Mutating a minibinder against translation initiation factor IF-2 subunit beta

The target is translation initiation factor IF-2 subunit beta from Thermoprotei, possibly a single domain of it.

Target sequence: MGDKDIFDYNVLLERLYESLPKKRVTETIEIPTLNIAHIGLQTQIRNFKEICDIIRREPRICMRFFLKELAARGTIDDSGIFTIYSRVSAQTLNALFRRFLMTYVRCSTCGSLHTVLIRQGKVWVIKCLACGAESPVKPI

Starting binder sequence: SRAMRLAEKFTDELISLIKKNPDNYKKVLEKALKIMKKEAKKELGKEYSKEFEDFLKRMEIIVKNN

Every structure and binding effect described here is a computed prediction, and none has been measured.

1. The starting binder, the first parent, has no reliable pose on the target. Do its mutations M4K, Y25P and M36F leave predicted binding intact? Yes, essentially untouched, and they are not kept. K4 rests on target F7 and P25 on target P21, while F36 finds no steady partner. These contacts bring no clear advantage.

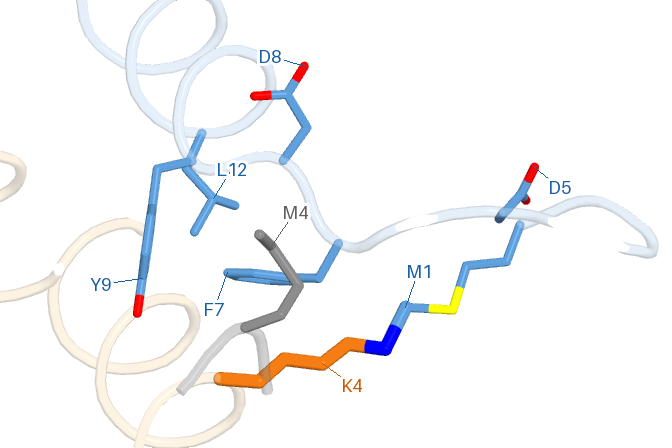
M4K is shown with the old side chain gray, the new one orange and target residues, including F7, D8 and Y9, blue. Throughout, dashed lines are the polar contacts of just the one model drawn; the text goes by what most predictions agree on, which may be fewer bonds.

2. Is the P22W, M59K, I62H and N65V variant, altered in a loop and helix 3, predicted to bind worse than the parent? Yes, worse. Neither design settles into a reliable pose, so contacts cannot explain the loss.

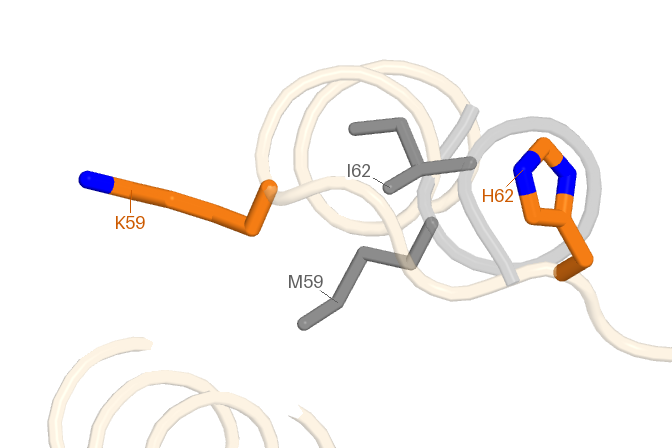
I62H and M59K are shown with the old binder laid onto the new pose and no target residue close enough to draw.

3. With A7V and T11D in helix 1 and F55Y in helix 3, does the binder retain, exceed or fall short of the parent's predicted binding? It falls short. Its placement remains uncertain, and no single mutation can be blamed.

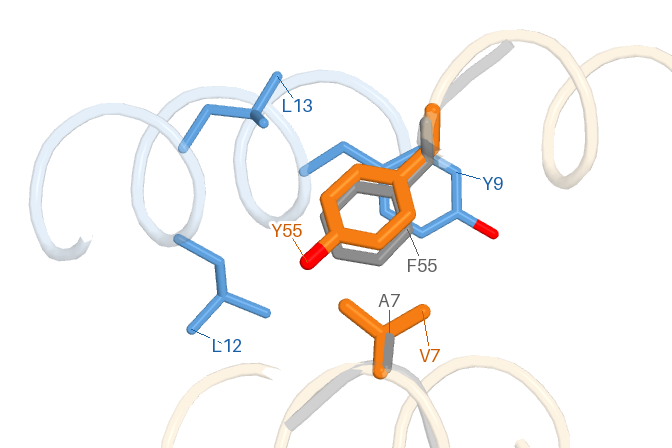
F55Y and A7V appear near target Y9, L12 and L13, with the old binder laid onto the new pose.

4. Do A3N, M4Q and E8D in helix 1, together with F55A in helix 3, leave modelled binding intact? No, they impair it. F55A removes a large hydrophobic ring, which may matter, but there is no dependable pose to check this against.

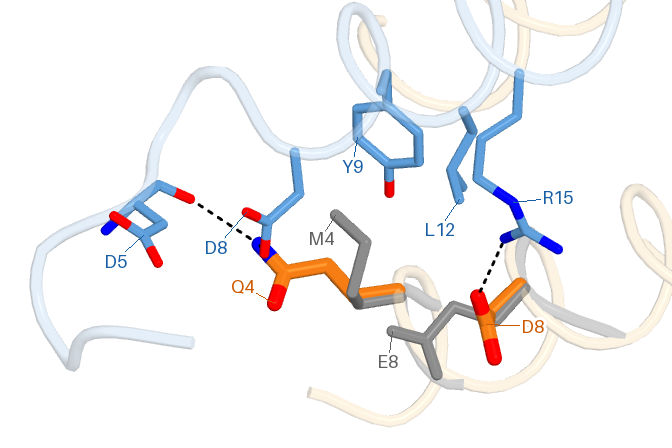
M4Q and E8D appear near target D8, Y9, L12 and R15, with the old binder overlaid on the new pose.

5. E51D shortens an acidic side chain in helix 3 by one carbon. Is this variant predicted to bind worse than the parent? No, they are comparable, and the parent stays. The shorter side chain alone does not give the binder a defined place on the target.

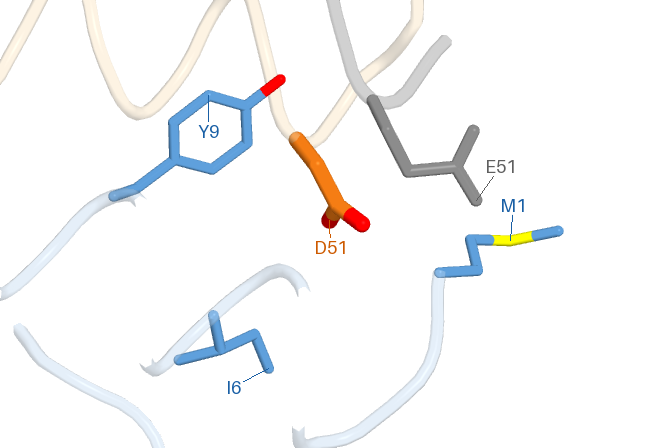
E51D is shown with target M1, I6 and Y9.

6. When E51D comes with Y25W in helix 2 and R58N in helix 3, does the variant retain, exceed or fall short of the parent's predicted binding? It exceeds it and becomes the parent. A pose emerges, with W25 lying against target L20 and P21. D51 contacts target Y9, and its backbone hydrogen-bonds to target Q120. N58 sits against target L13 and I118 and hydrogen-bonds to target Q120 and the R119 backbone. Its small amide plausibly suits this strand better than a long, charged arginine. Since E51D alone makes little difference, the gain probably needs at least one of the other two mutations.

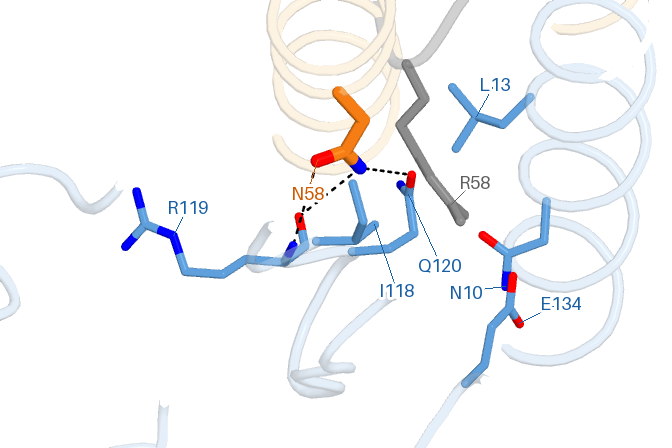
R58N is shown with target L13, I118, R119 and Q120.

7. Binder W25 covers target L20 and P21, N58 bonds to target R119 and Q120, and N65 touches target V116 and hydrogen-bonds to target R56. Do W25L, N58M and N65I leave predicted binding intact? No, they impair it. On the target, L25 keeps only P21, M58 keeps only L13, and I65 merely grazes R24 and R56. Binder I62 gains target L16, while binder T11 loses target R15. Lost hydrogen bonds and thinner packing probably both contribute.

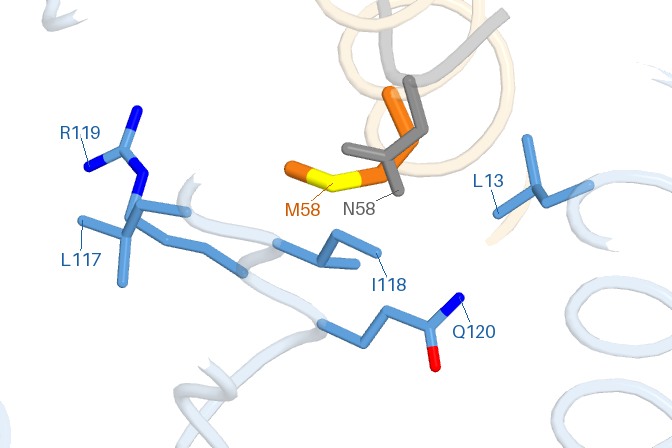
N58M is shown with target L13, I118, R119 and Q120.

8. Binder A3 brushes target Y9, D12 forms a salt bridge with target R15, and D54 lies against target Q120 while hydrogen-bonding to the backbone of target G121. Is the A3L, D12E and D54F variant predicted to bind worse than the parent? Yes, worse. L3 still only brushes target Y9, and neither E12 nor F54 holds a steady contact. The lost polar links are the likely cause, and keeping the charge at position 12 does not preserve its salt bridge here.

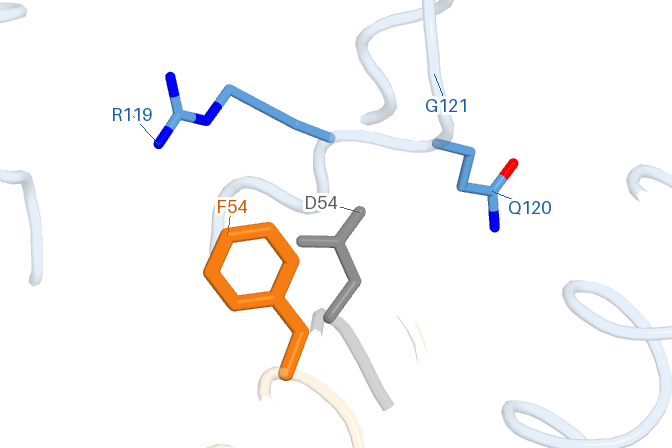
D54F is shown with target R119, Q120 and G121.

9. Binder L14 packs against target L16. Does L14G retain, exceed or fall short of the parent's modelled binding? It falls short. G14 scarcely reaches that leucine, and binder T11 loses its contact with target R15. Removing the hydrophobic side chain probably explains the loss, and glycine may also loosen helix 1.

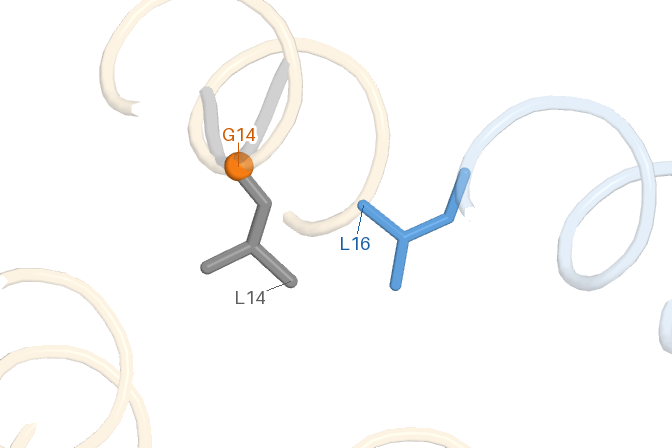
L14G appears beside target L16, with the old binder laid onto the new pose.

10. Does L14E, which puts a charge at the same contact with target L16, leave predicted binding intact? No, it impairs it. E14 also makes only a glancing contact. Glutamate suits a helix far better than glycine does, so the shared problem seems to be the missing leucine-to-leucine packing.

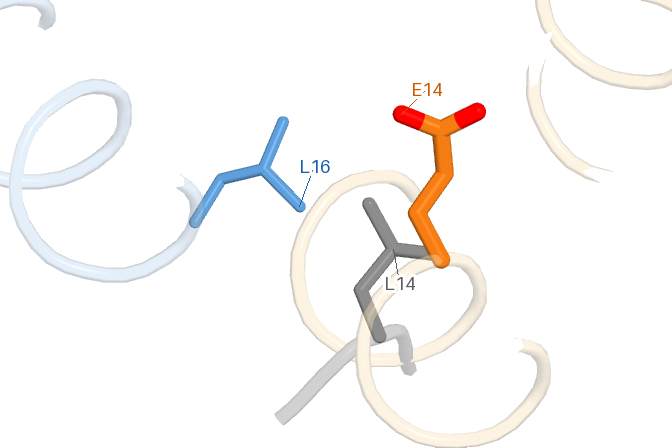
L14E is shown beside target L16.

11. Binder M4 touches target D5, D8 and Y9, and F55 rests on target Y9, L12 and L13. D12 pairs with target R15, and D54 meets target Q120 and G121. Is the M4Q, D12E, D54F and F55M variant predicted to bind worse than the parent? Yes, worse. It has no reliable pose. D12E and D54F also feature in the loss at step 8, and weaker hydrophobic packing may add to their effect, but none is tested alone.

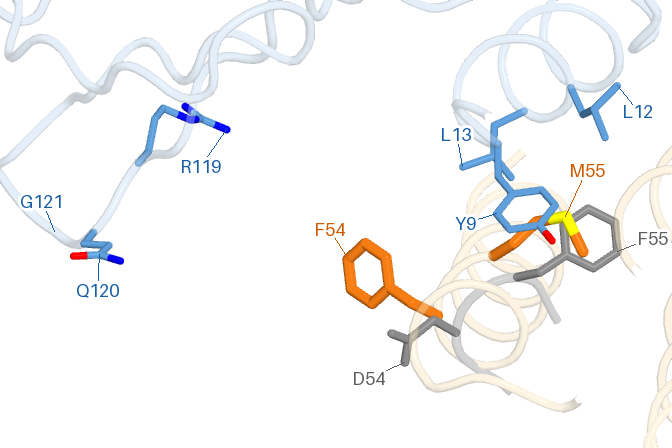
F55M and D54F are shown with target Y9, L12, L13, Q120 and G121.

12. Binder D51 contacts target Y9 and bonds through its own backbone to target Q120. Does the reversal D51E retain, exceed or fall short of the parent's predicted binding? It falls short. E51 spreads over target M1, I6 and Y9 but loses the hydrogen bond. Taken with step 5, this suggests that aspartate helps only once the rest of the binder holds its backbone near target Q120.

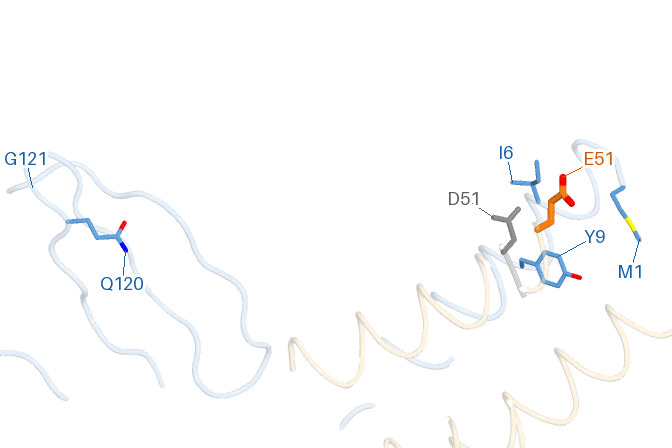
D51E is shown with target M1, I6, Y9 and Q120.

13. Binder A7 touches target Y9, F55 covers target Y9, L12 and L13, N58 links target L13 to the I118–Q120 strand, and V63 skims target L16. Do A7I, F55T, N58Y and V63S leave predicted binding intact? No, they impair it severely. The binder can no longer be placed with confidence. Threonine may leave a gap where the ring was, while isoleucine and tyrosine may crowd sites that suit smaller residues.

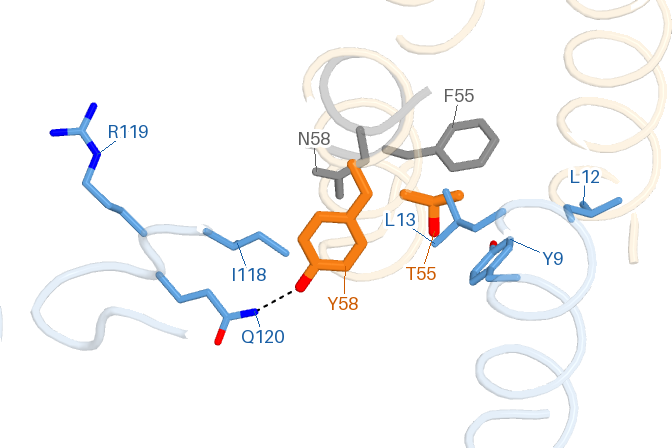
N58Y and F55T are shown with target Y9, L13, I118 and Q120.

14. N66, at the binder's C-terminus, touches target L20. Is the N66L variant predicted to bind worse than the parent? No, it is far better and becomes the parent. L66 keeps target L20 and adds target Y17 and K22. This single mutation earns the credit, probably because leucine fits an aromatic ring, another leucine and the carbon stem of a lysine better than a polar amide does.

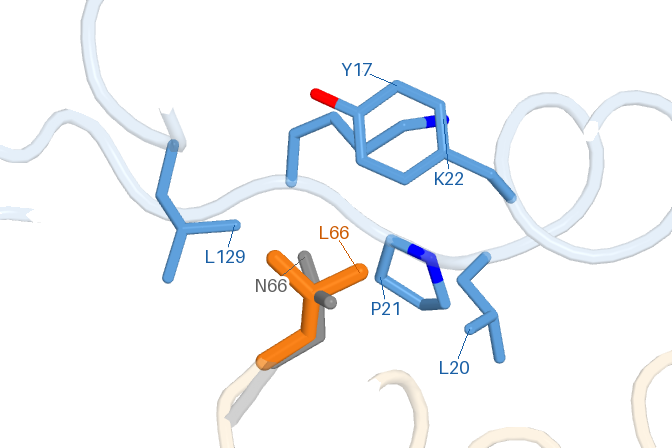
N66L is shown with target Y17, L20 and K22.

15. Binder I18 contacts target S19 and L20, F52 contacts target Y9, and F10 and E30 have no steady target partner. With F10Y, I18E, E30L and F52M, does the variant retain, exceed or fall short of the parent's predicted binding? It exceeds it, and all four are carried forward. E18 lies along target L20 and P21, M52 keeps target Y9, and Y10 and L30 remain without steady partners. Elsewhere, binder E8 gains a salt bridge to target R15, L29 reaches target L20, and T11 loses its packing against target L12. Binder N65 trades its hydrogen bond to target R56 for one from its backbone to target H114. The benefit may come from this wider resettling and cannot be assigned to one mutation.

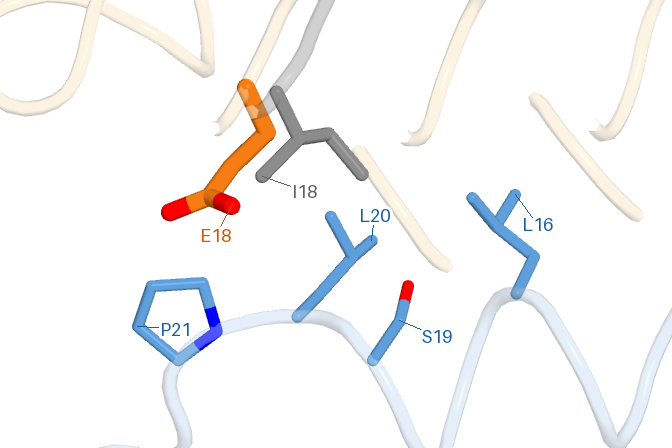
I18E is shown with target S19, L20 and P21.

16. Binder T11 grazes target L12, R15 and L16, W25 covers target L20 and P21, L30 lacks a steady contact, and N58 bonds to target R119 and Q120. Do T11I, W25K, L30E and N58R leave modelled binding intact? No, they greatly impair it. No dependable pose remains. Two residues introduced when the pose emerged in step 6 give way to long, positive side chains, which is a plausible cause, though the other mutations may contribute.

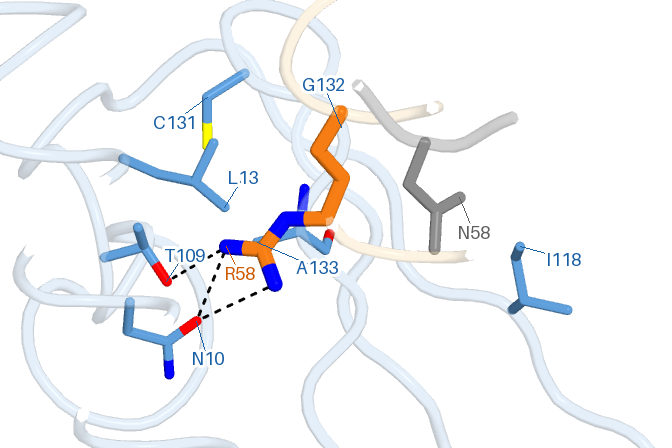
N58R is shown with target N10, L13 and I118.

17. Binder D12 pairs with target R15, I15 touches target R15 and S19, W25 rests on target L20 and P21, and N58 holds the target's I118–Q120 strand. Is the D12V, I15V, W25Y and N58H variant predicted to bind worse than the parent? Yes, far worse. Its pose is uncertain, so there are no new contacts to read. Valine cannot form the salt bridge, and histidine may not reproduce asparagine's hydrogen bonds.

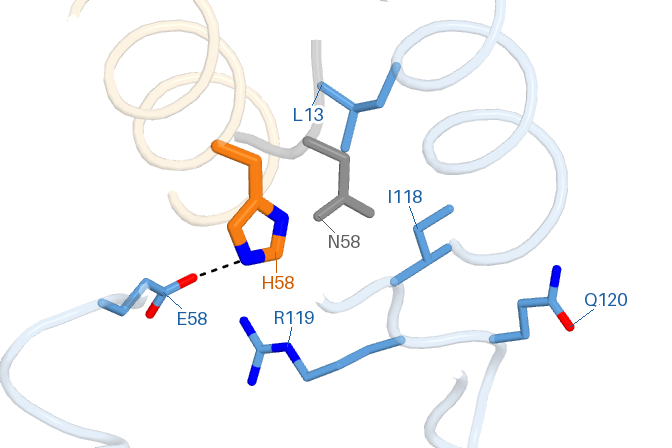
N58H is shown with target L13, I118, R119 and Q120.

The best design overall comes from step 15 and carries F10Y, I18E, Y25W, E30L, E51D, F52M, R58N and N66L. It is predicted to bind far better than the start, with a confidently modelled interface.

Final binder sequence: SRAMRLAEKYTDELISLEKKNPDNWKKVLLKALKIMKKEAKKELGKEYSKDMEDFLKNMEIIVKNL

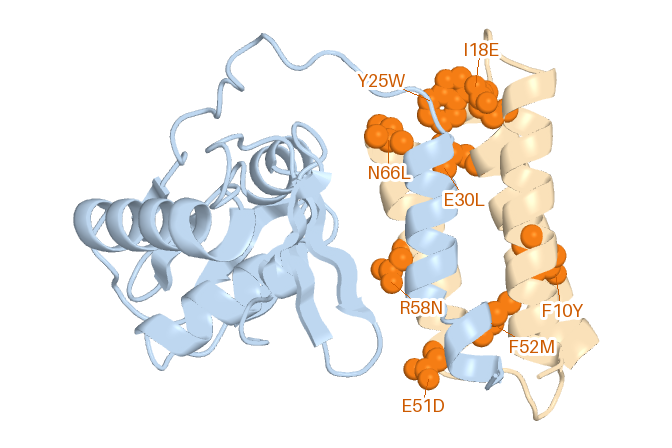
The whole final complex shows the target in pale blue, the binder in pale orange and the side chains that differ from the start as orange spheres.

The predictions favor a binder that covers the target's hydrophobic stretch from F7 to P21. Binder M4, A7, M52 and F55 gather around target Y9, while binder L14, M59 and I62 continue the packing across target L13, L16 and Y17. Binder E18, W25, L29 and L66 surround target L20. The clearest evidence, from single mutations, supports leucine at binder positions 14 and 66.

Beside this surface, the predictions favor short polar residues. Binder D51, D54 and N58 hydrogen-bond to the target's R119–G121 segment, the acidic E8 and D12 pair with target R15, and N65 sits by target R56, H114 and V116. Of these, only the preference for aspartate over glutamate at position 51 is isolated, and it appears only once a pose is established.

The predictions argue against glycine or glutamate at binder position 14 and a return to asparagine at 66. More tentatively, since these mutations come in groups, they disfavor bulkier residues at 54 and 58, replacing W25 or F55, and giving up the salt bridge from D12 to target R15.